Interviewer: Our target is a DUF3006 domain-containing protein from Bacillota. The site is awkward: acidic side chains crowd around greasy ones, so a binder must answer charge and still bury nonpolar surface. Here are the sequences.
Target: MGDLINYLYHDVIIIDTDNNEWHGHVALFDPSEDNDNGEDSIAIRTPQKKGVLIEFSESEIKSIKKD
Starting antibody Fv, heavy and light chains: VH: QVQLVQSGAEVKKPGASVKVSCKASGYYSTNIYINWVRQATGQGLEWMGGMEMGEGEPGYAQKFQGRVTMTTNTAISTAYMELSSLRSEDTAVYYCVRLRLRPRSGGYVSFLYPWGQGTLVTVSS VL: QSVLTQPPSASGTPGQRVTISCSGSSSNNGGDSVSWYQQLPGTAPKLLIYSSNKRASGVPDRFSGSKSGTSASLAIGGLQSEDEADYYCAAQASSDSVDYVFGGGTRLTVL

In silico complex, binder last:
């Protein structure tokens, strides 16, 4: 998977741990010390949920790749 | 590291307006979604509205529609909540808080973290 | 207005287990939409539980959450005097909205 910060400002395809596929642009990175669960996270702008970013922590990502 | 730091306490007369600021420090970007929640003394928490900093339009609770304005200044990572036509029942602590949204099978889950320290606004004649 | 209903008060003695209910929880997100907050006197609310049963970092494991149908519960085992606080449940109003709803709050007294 690599460090999540490396996806910041890239378009990505994410498979979550429920096997749902997400497409979006990574607009935000939160390091582990700033999160409620102690993990690094990224947030995407996606047409799959308008008006708010969707956040993915390390444990919520099955796979991620640049699109 | 990441903090939401709010402006100081305010005393206002009925009919005036108040503008509370909420500075987000320590973020890698400014696209966080800020909610505003108030609490009158001895009362519960009341959602007022929210908006994404830098993008999007604010969403307001129906109770405050027409009296509340939420804006942002991304150059200084600051969100604002302005409440007009103040009345004594608007005396409350006003919090800013980040809305988080995570994917979950069949939908989304959300929660509020972190919270600002609160801003006391007192409305008295 | 969407409503989350909590009992206005709860009490227990040290070492007991106390449960606080939250009725009217939405199932629009597949049932895991509720979060719980602790508010000590004079302080901002603190996140305890999200996604109905996930503890925030640093929250003791004697705090647990669950959901059954449209009801959610916060359980506090091994009750301690520092648990005396107000407790709020909250959820989004719907899956297509960022509008938020709080329960009325439960004041927990430790006797």

Designer: Everything here is computed, not measured: structures are predicted, and each variant is judged on how its modelled interface rates. Numbering is sequential along each chain. I say heavy or light for binder residues; a residue named without either is the target's.

Interviewer: First, light S97T, in CDR-L3. What does the serine do?

Designer: Light Ser97 has no lasting contact with the target. The variant matches the parent in silico, so the parent stays. Light Thr97 only grazes Lys49, probably because one extra methyl group adds little. Heavy Tyr28 also gains contact with Leu8.

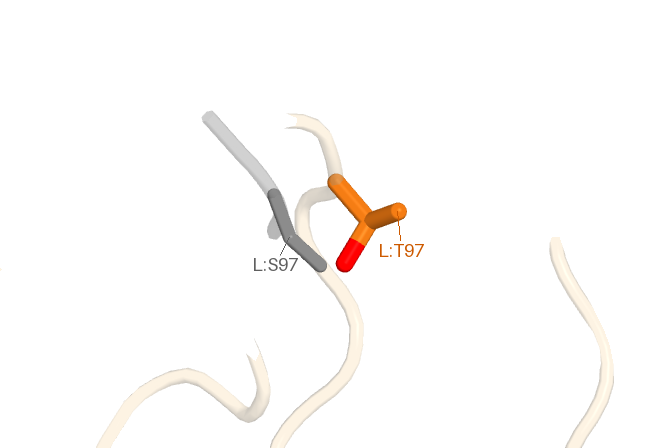
Light S97T, with the old side chain in gray and the new one in orange; no target residue, which would be blue, is close enough to be drawn. These views use one predicted model apiece and draw its polar contacts as dashes; only those that persist from model to model count as bonds in the text.

Interviewer: And light A56P, in CDR-L2?

Designer: Light Ala56 lightly touches Asp36. In silico, the variant outperforms the parent and replaces it. Light Pro56 now rests firmly against Asp36; the larger side chain may simply cover more surface.

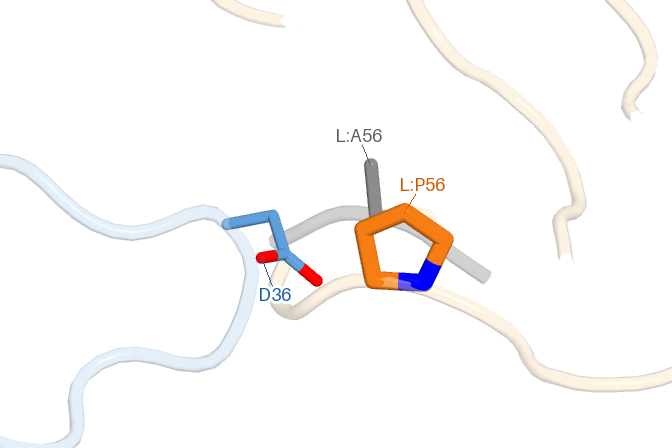
Light A56P beside the target's Asp36.

Interviewer: Next, light Y50V, a framework position.

Designer: Light Tyr50 brushes Asp36, no more. The mutation leaves the variant level with the parent, which stays. Light Val50 still brushes Asp36. Elsewhere, heavy Glu55 gains a salt bridge with Arg45, while heavy Arg98 loses one with Glu55 and heavy Arg102 one with Glu60. Those shifts may cancel out.

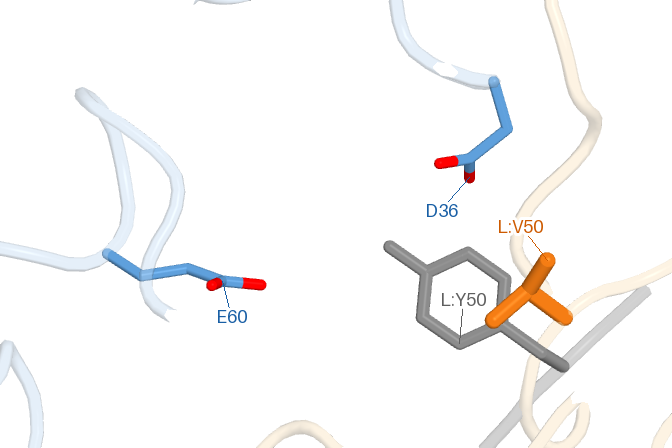
Light Y50V near the target's Asp36 and Glu60.

Interviewer: Now CDR-H3, with heavy L101F. What is the leucine holding?

Designer: Heavy Leu101 lies against Lys49, Val52 and Ile54, and its backbone hydrogen-bonds with that of Glu55. The variant outperforms the parent in silico and becomes the new one. Heavy Phe101 keeps the backbone bond and sits against Val52 and Leu53. A large aromatic ring plausibly suits this nonpolar patch, even though heavy Arg102 loses a salt bridge with Glu55.

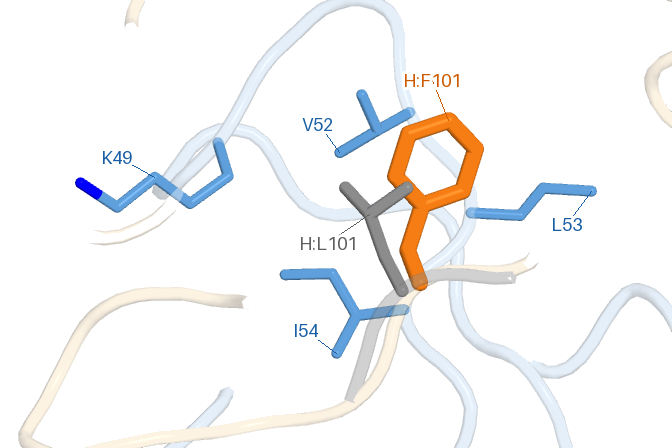
Heavy L101F among the target's Lys49, Val52, Leu53 and Ile54.

Interviewer: Then three together: heavy Y28K, R102E and P103M.

Designer: Heavy Tyr28, in CDR-H1, covers Ile5, Phe29 and Pro31. Heavy Arg102 forms salt bridges with Asp36 and Glu60 and a hydrogen bond to Ser57. Heavy Pro103 sits against Ile54, Phe56 and Glu60. This variant underperforms by a wide margin, so the parent stays. Heavy Lys28 makes only slight contacts, and heavy Met103 adds Trp22. Heavy Glu102 puts a negative charge near Asp36 and Glu55, where repulsion is likely, but the three effects can't be separated.

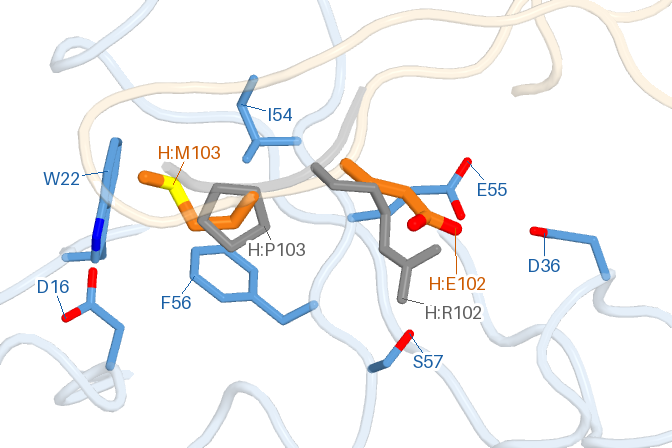
Heavy R102E and P103M near the target's Asp16, Trp22, Asp36, Ile54, Glu55, Phe56 and Ser57.

Interviewer: What about heavy R102L alone?

Designer: The same arginine, with the same salt bridges to Asp36 and Glu60, is replaced by a neutral side chain. Again the variant underperforms the parent by a wide margin, and the parent is kept. Heavy Leu102 merely skims Ile54 and Glu55. With only one mutation, the loss points to this position, probably to its missing positive charge.

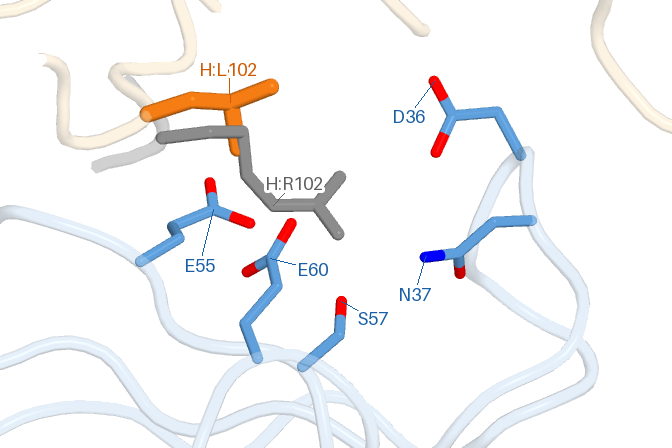
Heavy R102L near the target's Asp36, Asn37, Glu55, Ser57 and Glu60.

Interviewer: Back in CDR-H1, heavy I32P.

Designer: Heavy Ile32 rests against Leu28. The variant underperforms the parent, which remains in place. Heavy Pro32 hardly reaches Leu28, so lost nonpolar contact is a likely reason. Heavy Thr30 gains a hydrogen bond to the backbone of Ala27, seemingly without making up for it.

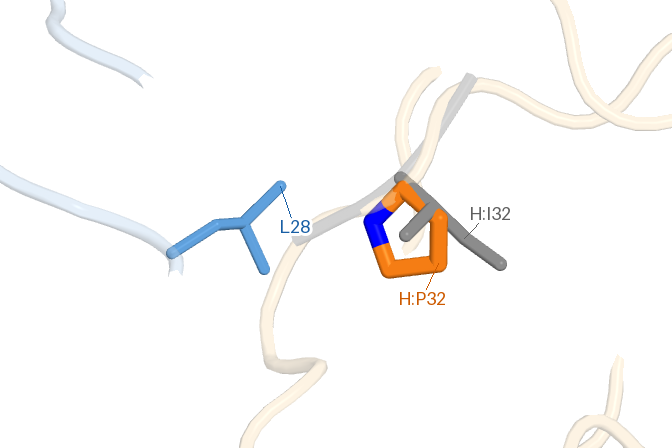
Heavy I32P facing the target's Leu28.

Interviewer: Another trio: heavy R98Y, R102Y and G106L.

Designer: Heavy Arg98 forms salt bridges with Asp30 and Glu55, and heavy Arg102 with Asp36 and Glu60. Heavy Gly106 lightly touches Asn20, Trp22 and Lys49. The parent survives, since the variant falls far below it in silico. The model can't place these new side chains with confidence, so there are no contacts to interpret. Removing two positive charges from an acidic site may well hurt, but the trio doesn't show which mutation matters most.

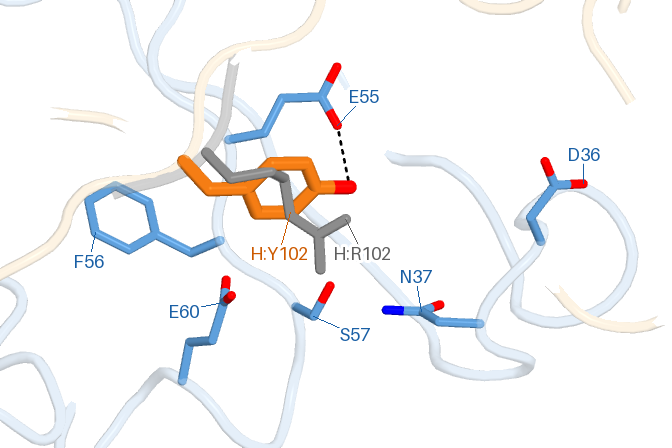
Heavy R102Y near the target's Asp36, Asn37, Glu55, Phe56, Ser57 and Glu60.

Interviewer: In CDR-H2, heavy E52D?

Designer: Heavy Glu52 forms a salt bridge with Arg45. The variant performs on a par with the parent, which stays. Heavy Asp52 keeps the salt bridge, and heavy Asn31 adds a hydrogen bond to Arg45. The negative charge is preserved, which probably explains the tie.

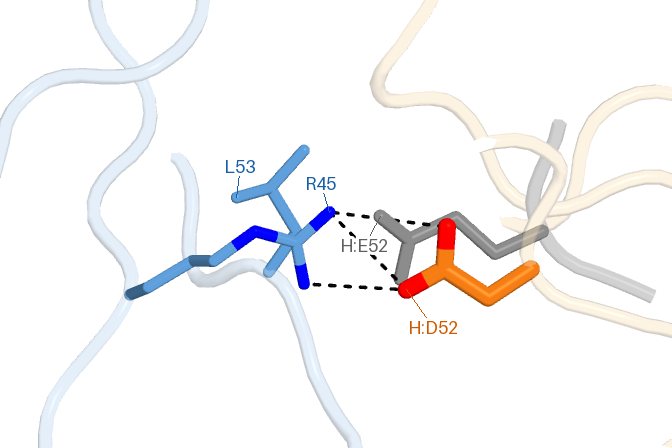
Heavy E52D beside the target's Arg45 and Leu53.

Interviewer: Heavy S29A removes a hydroxyl. What was it doing?

Designer: Heavy Ser29 hydrogen-bonds to the backbone of Ala27 and touches Leu28. In silico there is little to choose between variant and parent, so nothing is carried forward. Heavy Ala29 keeps the Leu28 contact but not the hydrogen bond, which appears to count for little in this prediction.

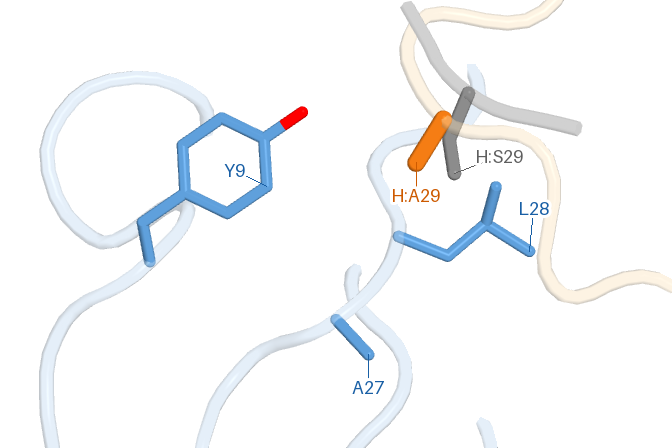
Heavy S29A near the target's Tyr9, Ala27 and Leu28.

Interviewer: Position 101 again, now heavy F101I.

Designer: Heavy Phe101 covers Val52 and Leu53 and shares a backbone hydrogen bond with Glu55. The variant underperforms the parent, which is retained. Heavy Ile101 keeps Val52 and the backbone bond but loses Leu53. A smaller side chain without a ring probably fills the patch less well.

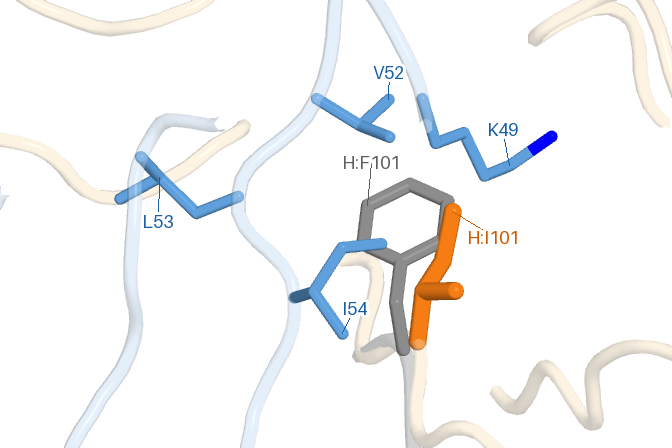
Heavy F101I among the target's Lys49, Val52, Leu53 and Ile54.

Interviewer: Next, heavy P103L and G106K with light Y50K.

Designer: Heavy Pro103 sits against Ile54, Phe56 and Glu60; heavy Gly106 makes slight contacts; light Tyr50 now hydrogen-bonds to Asp36. The variant underperforms by a wide margin, leaving the parent unchanged. Light Lys50 does gain a salt bridge with Asp36, as its charge would suggest. But heavy Leu103 loses Phe56 and Glu60 while meeting Trp22, and heavy Lys106 finds no lasting partner. The contacts don't say which mutation is to blame.

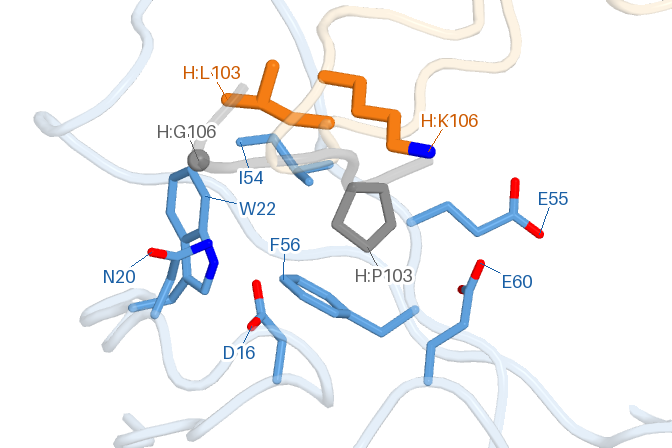
Heavy P103L and G106K near the target's Asp16, Asn20, Trp22, Ile54, Glu55, Phe56 and Glu60.

Interviewer: And heavy Y28S, Y33F and P103A?

Designer: Heavy Tyr28 covers Ile5, Phe29 and Pro31 and has a backbone hydrogen bond to Tyr9. Heavy Tyr33 has no lasting contact, and heavy Pro103 sits as before. Together the mutations outperform the parent in silico, and this variant takes its place. Heavy Ser28 keeps the Tyr9 bond and adds one to the backbone of Phe29. Heavy Phe33 meets Val52 and Leu53, where a nonpolar ring plausibly fits. Heavy Ala103 touches Phe56 and shares a backbone hydrogen bond with Glu55. The credit can't be divided among them.

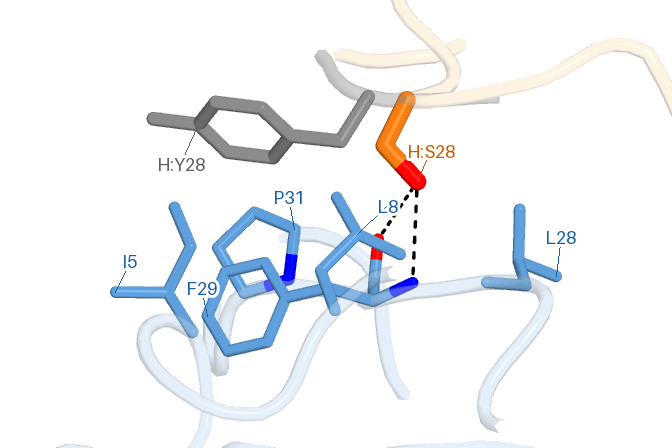
Heavy Y28S near the target's Ile5, Leu8, Leu28, Phe29 and Pro31.

Interviewer: Now heavy G107R and Y113I with light S57G.

Designer: Heavy Gly107 only skims Trp22 and Lys49. Heavy Tyr113 lies against Asn35 and Asp36. Light Ser57 shares a backbone hydrogen bond with Asp36, and its side chain bonds to the backbone of Asn37. The variant underperforms, so the parent holds. Heavy Arg107 gains nothing firm, heavy Ile113 loses its contacts, and light Gly57 keeps only the Asp36 bond. Weaker polar contact around Asp36 may contribute, though the mutations arrive together.

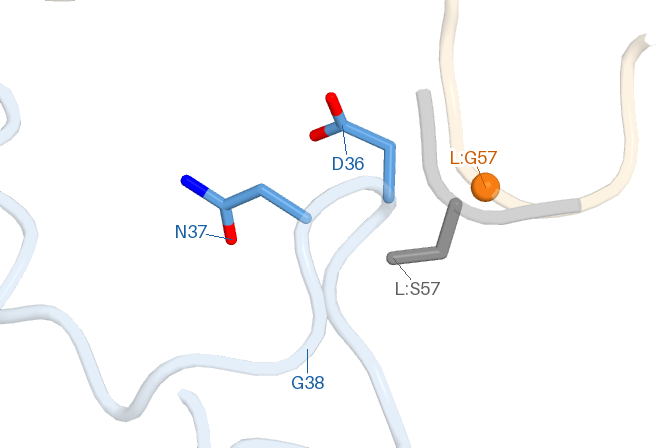
Light S57G near the target's Asp36, Asn37 and Gly38.

Interviewer: Heavy R98H, G106N and Y108F?

Designer: Heavy Arg98 has a salt bridge with Asp30, heavy Gly106 lightly touches several residues, and heavy Tyr108 covers Val52 and Ile54. Against the parent, which stays, the variant does far worse in silico. Heavy His98 has no lasting contact, heavy Asn106 just reaches Asn20, and heavy Phe108 swaps Val52 for Lys49. Losing the Asp30 salt bridge is a plausible cause, but not an isolated one.

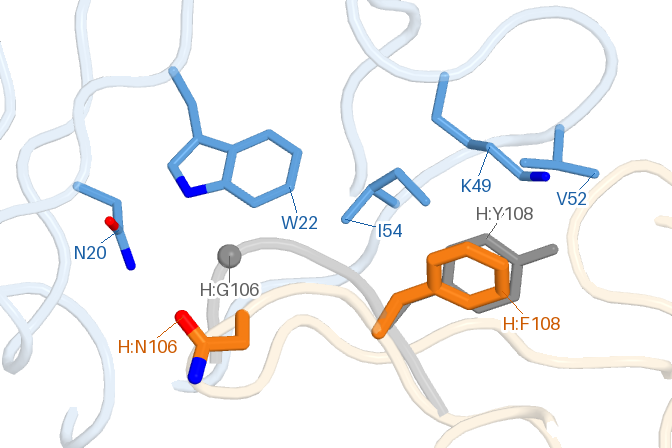
Heavy G106N and Y108F near the target's Asn20, Trp22, Lys49, Val52 and Ile54.

Interviewer: Heavy F33M tests one member of that earlier trio.

Designer: Heavy Phe33 touches Val52 and Leu53. The variant and the parent come out about even, and the parent stays. Heavy Met33 merely skims Gly51, and heavy Ser28 and Ser29 lose hydrogen bonds, but heavy Tyr27 gains Ile5, Phe29 and Pro31. These changes may balance.

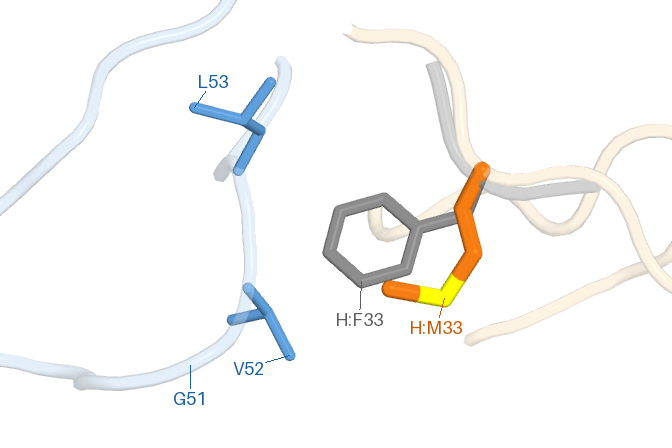
Heavy F33M near the target's Gly51, Val52 and Leu53.

Interviewer: And heavy R102L once more, in this newer parent?

Designer: Here heavy Arg102 forms salt bridges with Asp36 and Glu55. The variant underperforms the parent, though by less than the same mutation did before. Heavy Leu102 still touches Glu55, but both salt bridges vanish, again suggesting that the charge matters.

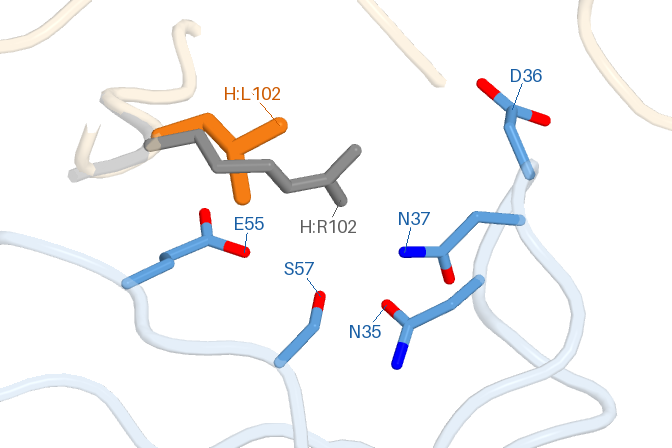
Heavy R102L near the target's Asn35, Asp36, Asn37, Glu55 and Ser57.

Interviewer: So which design stands at the end?

Designer: The parent carrying light A56P and heavy L101F, Y28S, Y33F and P103A. It outperforms the starting antibody by a wide margin in silico; whether it really binds is unknown.
Final design, heavy and light chains: VH: QVQLVQSGAEVKKPGASVKVSCKASGYSSTNIFINWVRQATGQGLEWMGGMEMGEGEPGYAQKFQGRVTMTTNTAISTAYMELSSLRSEDTAVYYCVRLRFRARSGGYVSFLYPWGQGTLVTVSS VL: QSVLTQPPSASGTPGQRVTISCSGSSSNNGGDSVSWYQQLPGTAPKLLIYSSNKRPSGVPDRFSGSKSGTSASLAIGGLQSEDEADYYCAAQASSDSVDYVFGGGTRLTVL

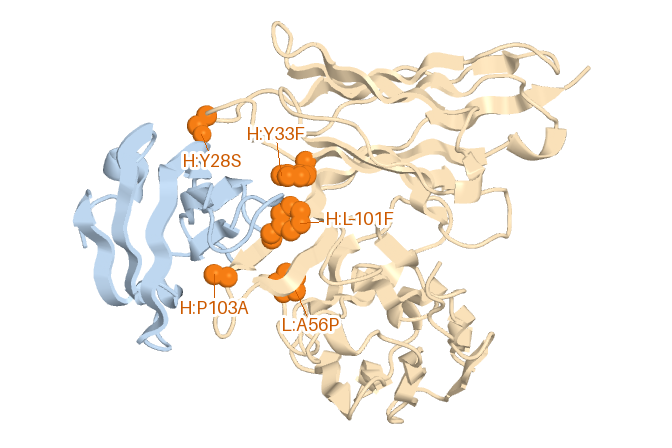
The whole final complex, with the target pale blue, the binder pale orange and the side chains that differ from the start as orange spheres.

Interviewer: What does this target want from a binder?

Designer: The predictions favor a positive charge at heavy 102, facing Asp36 and Glu55: leucine alone does worse there twice, and glutamate and tyrosine appear only in variants that fall far behind. Arginine at heavy 98, facing Asp30, looks worth keeping too, though it was only changed alongside others.

For the nonpolar patch at Val52 and Leu53, they favor phenylalanine at heavy 101 over leucine or isoleucine. Isoleucine suits heavy 32, against Leu28, better than proline. At light 56, proline beats alanine beside Asp36.

Serine at heavy 28 and alanine at heavy 103 come from a successful trio, so their separate worth is unproven; heavy 33 accepts phenylalanine or methionine about equally. Heavy 52 tolerates either acid opposite Arg45, and heavy 29 and light 50 and 97 tolerate the single changes tried.

What to avoid is negative or neutral side chains at heavy 102. Be cautious about replacing glycine at heavy 106: leucine, lysine and asparagine all appear in variants that do far worse, though never alone.